# Side-chain choices in a minibinder against the Tepsin ENTH domain

The target was the ENTH domain of mouse Tepsin, an accessory subunit of the AP-4 complex: RDRLSFLHRLPILLKGTSDDSIPCPGYLFEEIAKISHESLGSSQCLLEYLLNRLDSSSGHVKLKVLKILLYLCGHGSSSFLLILRRNSALIQEATAFSGPPDPLHGNSLYQKVRAAAQDLGSTLFSDAVPQPPS

The starting minibinder had 93 residues: MSEYEKLGRKIAKELLDEFREALKEANEDEDQKRIVFNYAKEIAEELLERYPKKPTKAGEVLADGLVKFFKKNGFPGADEFERKLEAILEKYA

The two are predicted to dock like this:
Amino acid sequence: RDRLSFLHRLPILLKGTSDDSIPCPGYLFEEIAKISHESLGSSQCLLEYLLNRLDSSSGHVKLKVLKILLYLCGHGSSSFLLILRRNSALIQEATAFSGPPDPLHGNSLYQKVRAAAQDLGSTLFSDAVPQPPS
Amino acid sequence: MSEYEKLGRKIAKELLDEFREALKEANEDEDQKRIVFNYAKEIAEELLERYPKKPTKAGEVLADGLVKFFKKNGFPGADEFERKLEAILEKYA
């Protein structure tokens, strides 16, 4: 895998996974999906980045990453989906994401993260997920 | 360790130390900085393996990649960062 080549794509990912409540714009979802189609090495680097960000303590970041992963289930490469299914432990952990009530929103962010993780798990491990062509 | 490998690691360390300092000024997200810096470290290792007898070439390719990353991300101070990396490379030219 060629990390130098991926470094030039990394700014898109930094912008799409910022630690704030501003939703990731739709054009960034499309740009991220393009990265998954560039090569197996790009797909490996992409998943590595997204899983590292999913391990973040920030619920905003976790939610953005889970929504990106959900988008990639429908629009990413088959190579990306294959490696995502093999590396799903952090997704399972996110289904139990919790913490002290947010002073402004209580448990709403935690609930959104858990719901997104549950949706992703259902999508990845059900027969409804599109399979790569053979 | 060969003299090529010693020089390559020395150049890479100086470039990476400067990159780390530049990231502190440009990005407040500690997770993003950690992830980005770890990518840069892995790239440096890959370049040293790719250019085992050309440590200055490995440094040049690394510096070019880091500068391009900085500019694509729109970080302030990219020109000053580029000049600092060029100065490092010139020490070993």
């Amino acid at each position: 895998r060629d990390r130098l080549s991926f470094l030039h794509r990394l700014p898109i990912l930094l912008k799409g996974t910022s630690d704030d409540s501003i939703p990731c714009p739709g054009y960034l979802f499309e740009e991220i999906a393009k990265i998954s189609h560039e090569s197996l090495g790009s797909s490996q680097c992409l998943l590595e980045y997204l899983l590292n960000r999913l391990d973040s303590s920030s619920g905003h970041v976790k939610l953005k990453v889970l929504k990106i992963l959900l988008y990639l289930c429908g629009h990413g490469s088959s190579s990306f989906l294959l490696i995502l299914r093999r590396n799903s432990a952090l997704i399972q952990e996110a289904t139990a994401f919790s913490g002290p009530p947010d002073p402004l929103h209580g448990n709403s962010l935690y609930q959104k993260v858990r719901a997104a993780a549950q949706d992703l798990g259902s999508t990845l491990f059900s027969d409804a997920v599109p399979q790569p062509p053979s | 360790m060969s003299e090529y490998e010693k020089l390559g690691r020395k150049i890479a360390k100086e470039l990476l130390d400067e990159f780390r300092e530049a990231l502190k000024e440009a990005n407040e997200d500690e997770d993003q900085k950690r992830i980005v810096f770890n990518y840069a470290k892995e790239i440096a290792e890959e370049l040293l393996e790719r250019y085992p007898k050309k440590p200055t070439k490995a440094g040049e390719v690394l510096a070019d990649g880091l500068v391009k990353f900085f500019k694509k991300n729109g970080f302030p101070g990219a020109d000053e960062f580029e000049r600092k990396l060029e100065a490092i490379l010139e020490k070993y030219a």

The site was mostly helical. Tepsin's Leu4, Phe6, Leu7, Leu10, Pro11 and Leu14 formed a hydrophobic strip, bordered by its Arg3 and His8, while a second stretch of the target supplied Glu48, Tyr49, Asn52 and Arg53. The binder met this surface with helices 2 and 3. All structures and binding changes described here were computed, not measured.

Each mutant was built on the current lead, the best design up to that point, and compared with it. Target residues are labelled as such, and all others belong to the binder.

## The middle of helix 2

The first mutant put glycine in place of Asp31 and valine in place of Tyr39. Asp31 had formed a salt bridge with target Arg53 and a hydrogen bond with target Ser56, while Tyr39 had rested against target Arg3, Phe6 and Cys45. The modelled interaction got stronger, and both substitutions were carried forward. Gly31 only grazed target Arg53, and Val39 met target Leu10. A compact hydrophobic residue may have suited the strip well enough to outweigh the lost polar contacts, though neither change was tested alone.

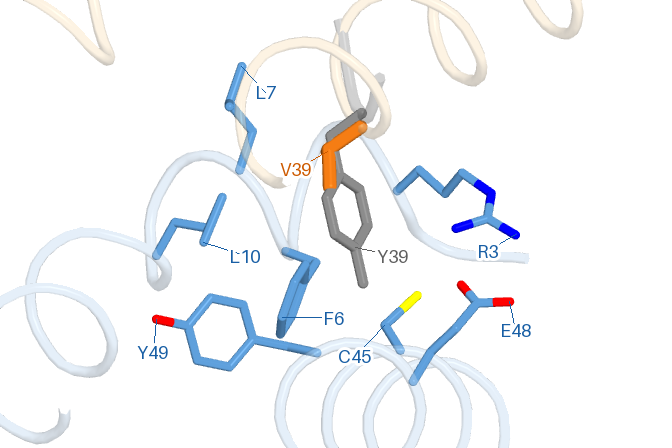
Valine (orange) in place of Tyr39 (gray), with target residues in blue, including Arg3, Phe6, Leu10 and Cys45. Only one of the repeated predictions is pictured each time, with dashes for its possible hydrogen bonds; some don't hold up in repeat predictions, and the text doesn't count them.

Next came tryptophan in place of Ile43, which had touched target Arg3, Leu4 and Leu7. This made the modelled interaction far weaker, and no reliable pose emerged. The indole ring was probably too large for the space between the helices.

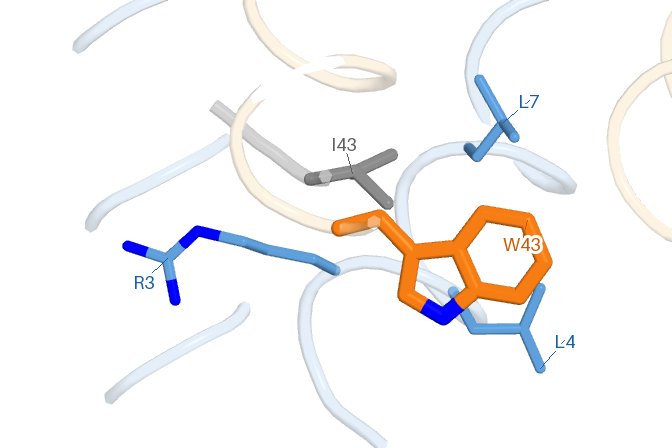
Tryptophan in place of Ile43, beside target Arg3, Leu4 and Leu7.

Glutamate in place of Val39 was paired with isoleucine in place of Lys72. The valine had contacted target Leu10, and the lysine had only brushed target His8 and Pro11. The modelled interaction weakened, so neither was kept. Glu39 formed a salt bridge with target Arg3 but sat near target Glu48, while Ile72 settled against target His8 and Pro11. Repulsion between the two acids plausibly cost more than the new contacts returned.

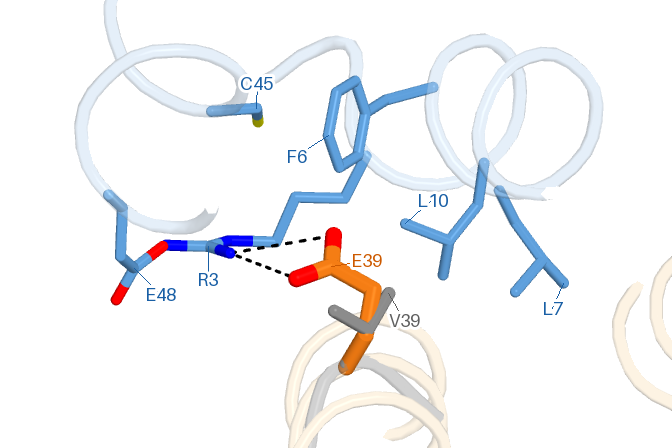
Glutamate in place of Val39, with target Arg3, Phe6, Leu10 and Glu48.

Another mutant placed alanine in place of Ile43, the neighbour of target Arg3, Leu4 and Leu7. A slightly stronger modelled interaction made this the current lead. Ala43 still touched target Arg3 and Leu4, and Leu47 now reached that leucine too. Glu46 traded its salt bridge with target Arg3 for a hydrogen bond to that residue's backbone. The smaller side chain may have let helix 2 sit closer, consistent with the tryptophan result.

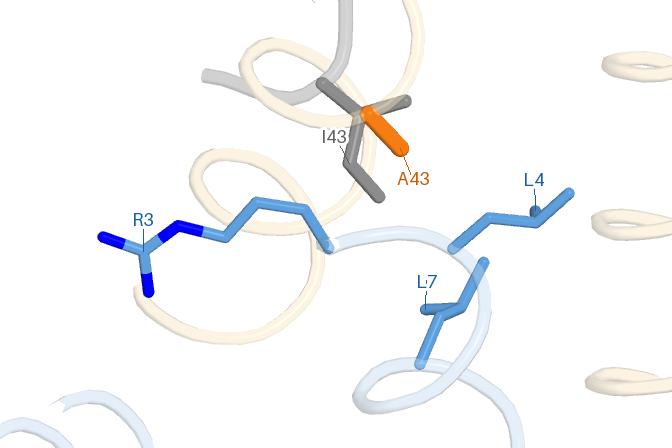
Alanine in place of Ile43, facing target Arg3, Leu4 and Leu7.

## The hydrophobic strip and its borders

Tyrosine in place of Val36 came together with methionine in place of Phe69. Both original residues had touched target Leu14, and Phe69 had also covered target Leu7, Leu10 and Pro11. The modelled interaction became much weaker, and the binder could not be placed with confidence. Crowding at position 36, loss of the ring at 69, or both could have been responsible.

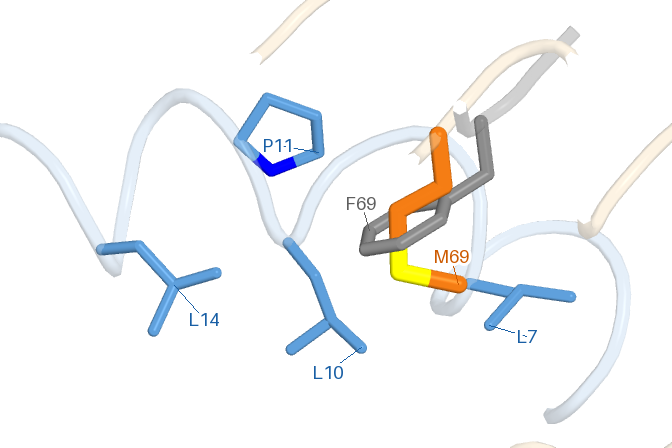
Methionine in place of Phe69, over target Leu7, Leu10, Pro11 and Leu14.

The next pair was methionine in place of Ile35 and tyrosine in place of Glu46. Ile35 had lain against target Tyr49, Asn52 and Arg53, while Glu46 had touched target Asp2 and hydrogen-bonded to the backbone of target Arg3. The result was a far weaker modelled interaction. Met35 kept the same partners, but Tyr46 contacted only target Arg1, and Val36, Leu47 and Phe69 each lost a contact with the strip. Losing the backbone bond may have shifted the binder, although the methionine could also have contributed.

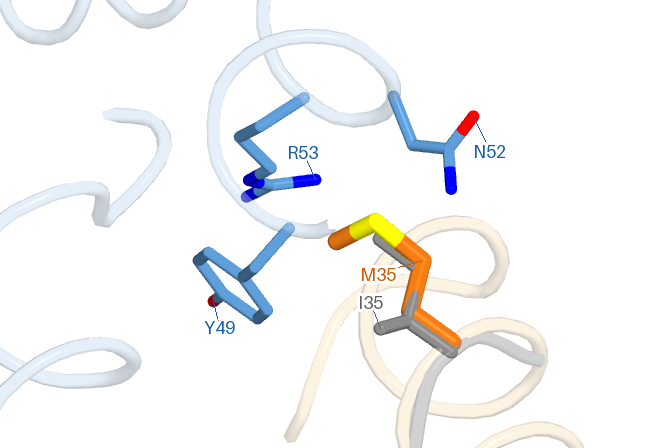
Methionine in place of Ile35, against target Tyr49, Asn52 and Arg53.

Tyrosine in place of Val39 was then combined with histidine in place of Glu42. In the current lead, Val39 nestled among target Phe6, Leu7 and Leu10, and Glu42 formed a salt bridge with target Arg3 while lying near target Glu48. The modelled interaction weakened sharply. Tyr39 made new hydrogen bonds, including one to target Glu48, but His42 lacked the salt bridge and Phe69 lost target Leu7 and Leu14. The bulky ring may have gained local contacts at the expense of packing elsewhere.

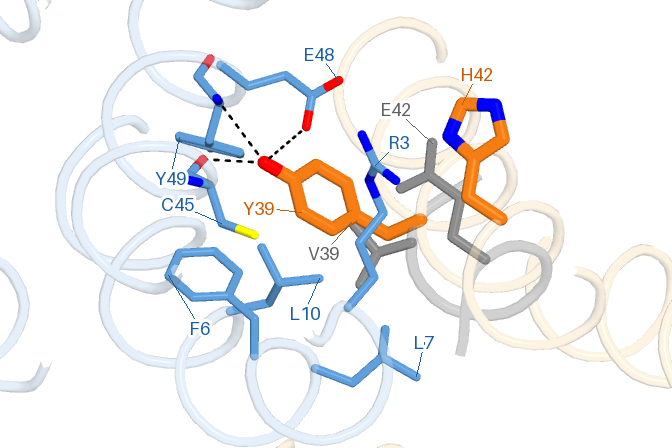
Tyrosine in place of Val39 and histidine in place of Glu42, near target Arg3, Phe6, Leu10 and Glu48.

Glutamate in place of Val39 was also tried alone, changing the side chain that met target Phe6, Leu7 and Leu10. The modelled interaction came out weaker. Glu39 paired with target Arg3 but again lay close to target Glu48, and the salt bridge from Asp29 to target Arg53 disappeared. Here the loss belonged to the glutamate, probably because a charge fitted poorly between hydrophobic residues and another acid.

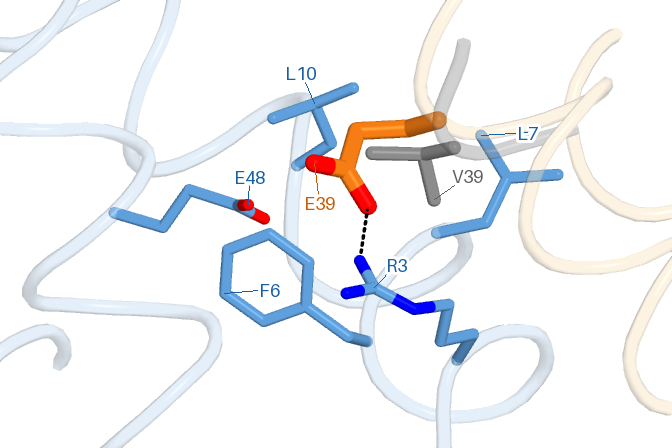
Glutamate in place of Val39, among target Arg3, Phe6, Leu7, Leu10 and Glu48.

## Helix 3 and the start of helix 2

One mutant carried threonine in place of Ser2, which had no consistent target contact, and aspartate in place of Lys72, which had leaned on target Pro11. The modelled interaction was essentially unchanged, and the current lead stayed. Thr2 made no lasting contact either, and Asp72 only skimmed target His8, suggesting that the lysine had contributed little.

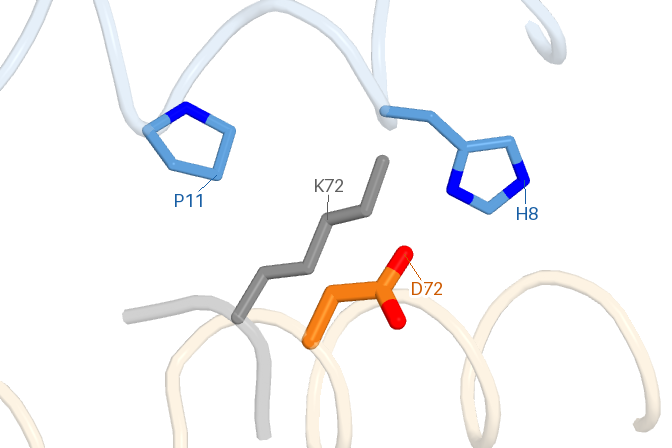
Aspartate in place of Lys72, near target His8 and Pro11.

Methionine in place of Gln32 was tested with tyrosine in place of Val36. Gln32 had touched target Leu14 and Arg53 and hydrogen-bonded to the backbone of that leucine, which Val36 also contacted. The modelled interaction was far weaker, with no trustworthy pose to inspect. Methionine could not supply the amide's hydrogen bond and tyrosine may have been too bulky, but their effects could not be separated.

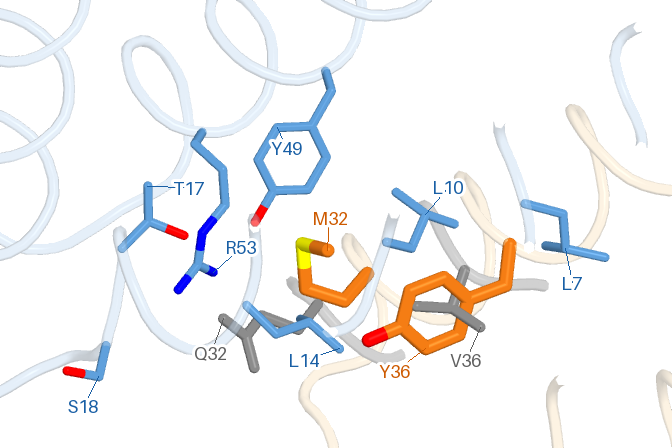
Methionine in place of Gln32 and tyrosine in place of Val36, around target Leu10, Leu14, Tyr49 and Arg53.

Serine in place of Gly65 accompanied another try of aspartate in place of Lys72. Gly65 had sat just within reach of target Leu4, Leu7 and His8, and Lys72 against target Pro11. The modelled interaction strengthened, and both substitutions joined the current lead. Each new residue made only glancing contact, so the contacts did not explain the gain. Since Asp72 had appeared in a neutral mutant, serine was the likelier contributor, perhaps by steadying helix 3 relative to flexible glycine.

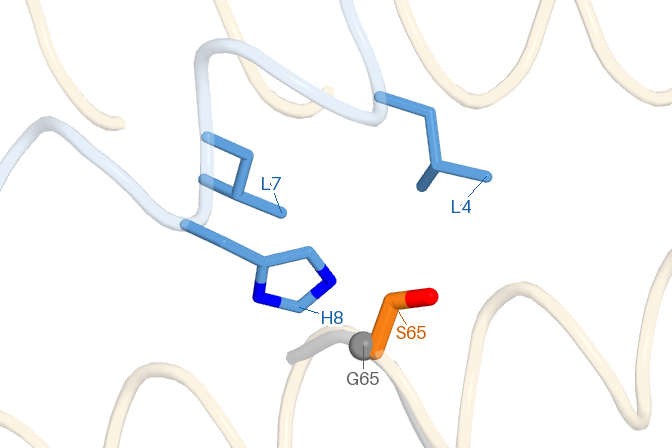
Serine in place of Gly65, opposite target Leu4, Leu7 and His8.

Glutamine in place of Ile35 came with valine in place of Arg50. Ile35 had contacted target Tyr49, Asn52 and Arg53, whereas Arg50 had no regular partner on the target. The modelled interaction held about level, and neither change was adopted. Gln35 kept those neighbours and added a hydrogen bond to the backbone of target Tyr49, while Val50 touched target Arg1. This fairly polar border seemed to accept an amide as readily as a hydrocarbon.

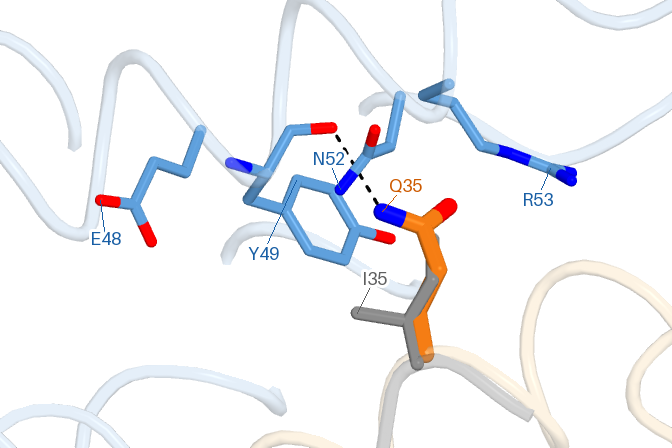
Glutamine in place of Ile35, with target Glu48, Tyr49, Asn52 and Arg53.

## Where both helices meet the target's leucines

Lysine in place of Val36 was combined with leucine in place of Ser65. The valine had pressed against target Leu10 and Leu14, and the serine had lightly touched target Leu4, Leu7 and His8. A much weaker modelled interaction followed, and the pose was uncertain. Burying a charge among leucines was a likely cause, though position 65 may also have lacked room.

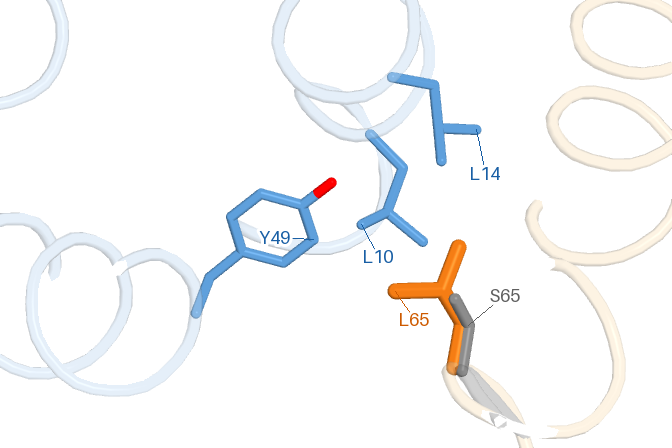
Leucine in place of Ser65, with the previous binder overlaid on the new pose and target Leu10, Leu14 and Tyr49 drawn.

Tyrosine in place of Val36 appeared again, now with valine in place of Ala43. Val36 had met target Leu10 and Leu14, and Ala43 target Arg3 and Leu4. The modelled interaction got far weaker and gave no dependable pose. Every mutant containing Tyr36 had behaved this way, which pointed to crowding there and left the effect of Val43 unknown.

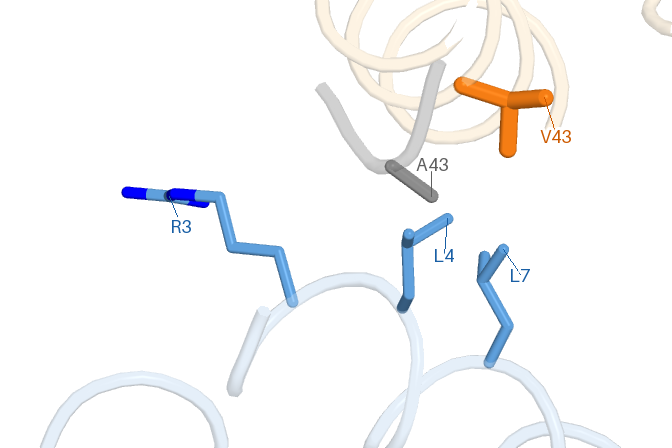
Valine in place of Ala43, next to target Arg3, Leu4 and Leu7.

Tyrosine in place of Arg50 was paired with histidine in place of Phe69. The arginine had lacked a stable contact, while the phenylalanine had spanned target Leu7, Leu10, Pro11 and Leu14. This pair weakened the modelled interaction. Tyr50 reached target Arg1, but His69 retained only target Pro11. The smaller, more polar ring probably covered the leucines poorly.

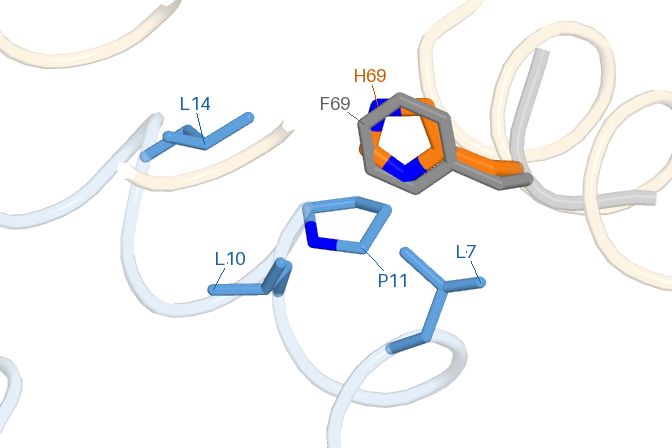
Histidine in place of Phe69, with target Leu7, Leu10, Pro11 and Leu14.

A further mutant had tyrosine in place of both Val39 and Leu47. Val39 had touched target Phe6, Leu7 and Leu10, and Leu47 target Leu4. The modelled interaction turned much weaker. Tyr39 hydrogen-bonded to target Arg3 and Glu48, and Tyr47 stayed on target Leu4, but Ile35 lost target Arg53 and Ala43 lost target Arg3. Excess bulk at position 39 would fit the earlier results, although Tyr47 may have shared the blame.

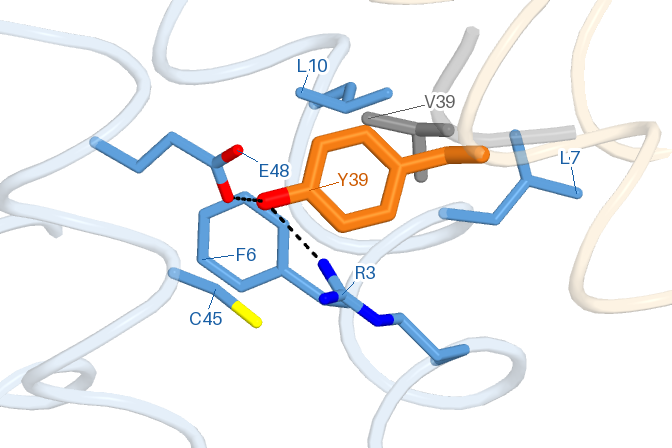
Tyrosine in place of Val39, near target Arg3, Phe6, Leu10, Cys45 and Glu48.

## The whole interface

The best design carried Gly31, Val39, Ala43, Ser65 and Asp72. Its interface was confidently predicted, and its modelled interaction was far stronger than that of the starting design.

Its sequence was: MSEYEKLGRKIAKELLDEFREALKEANEDEGQKRIVFNVAKEAAEELLERYPKKPTKAGEVLADSLVKFFKDNGFPGADEFERKLEAILEKYA

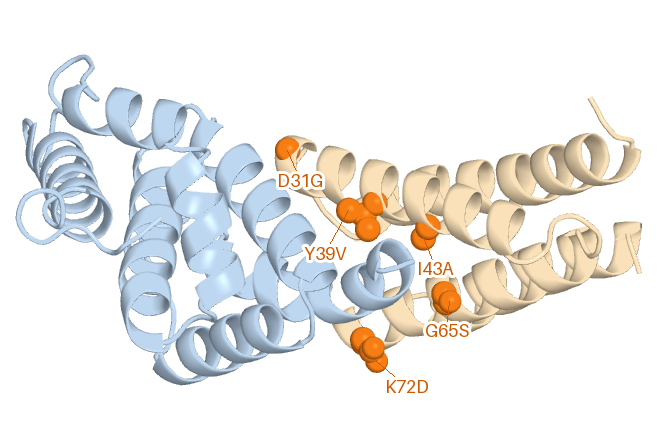
The whole final complex, with Tepsin pale blue, the binder pale orange and side chains that differ from the start as orange spheres.

The predictions favored a close hydrophobic fit along Tepsin's leucine-rich strip: compact valines at binder positions 36 and 39, a small residue at 43, leucine at 47 and phenylalanine at 69. Polar contacts framed this core, with Asp29 pairing with target Arg53, Glu42 with target Arg3, and Gln32 and Glu46 hydrogen-bonding to the target backbone. Serine appeared preferable to glycine at 65, position 35 accepted isoleucine or glutamine, and positions 50 and 72 seemed permissive.

The predictions disfavored tryptophan at 43 and glutamate at 39. On the less direct evidence of paired substitutions, they also argued against tyrosine at 36 or 39, lysine at 36, replacing Phe69, and giving up the backbone hydrogen bonds. Extra polar contacts from position 39 did not appear to make up for a poorer fit against the strip.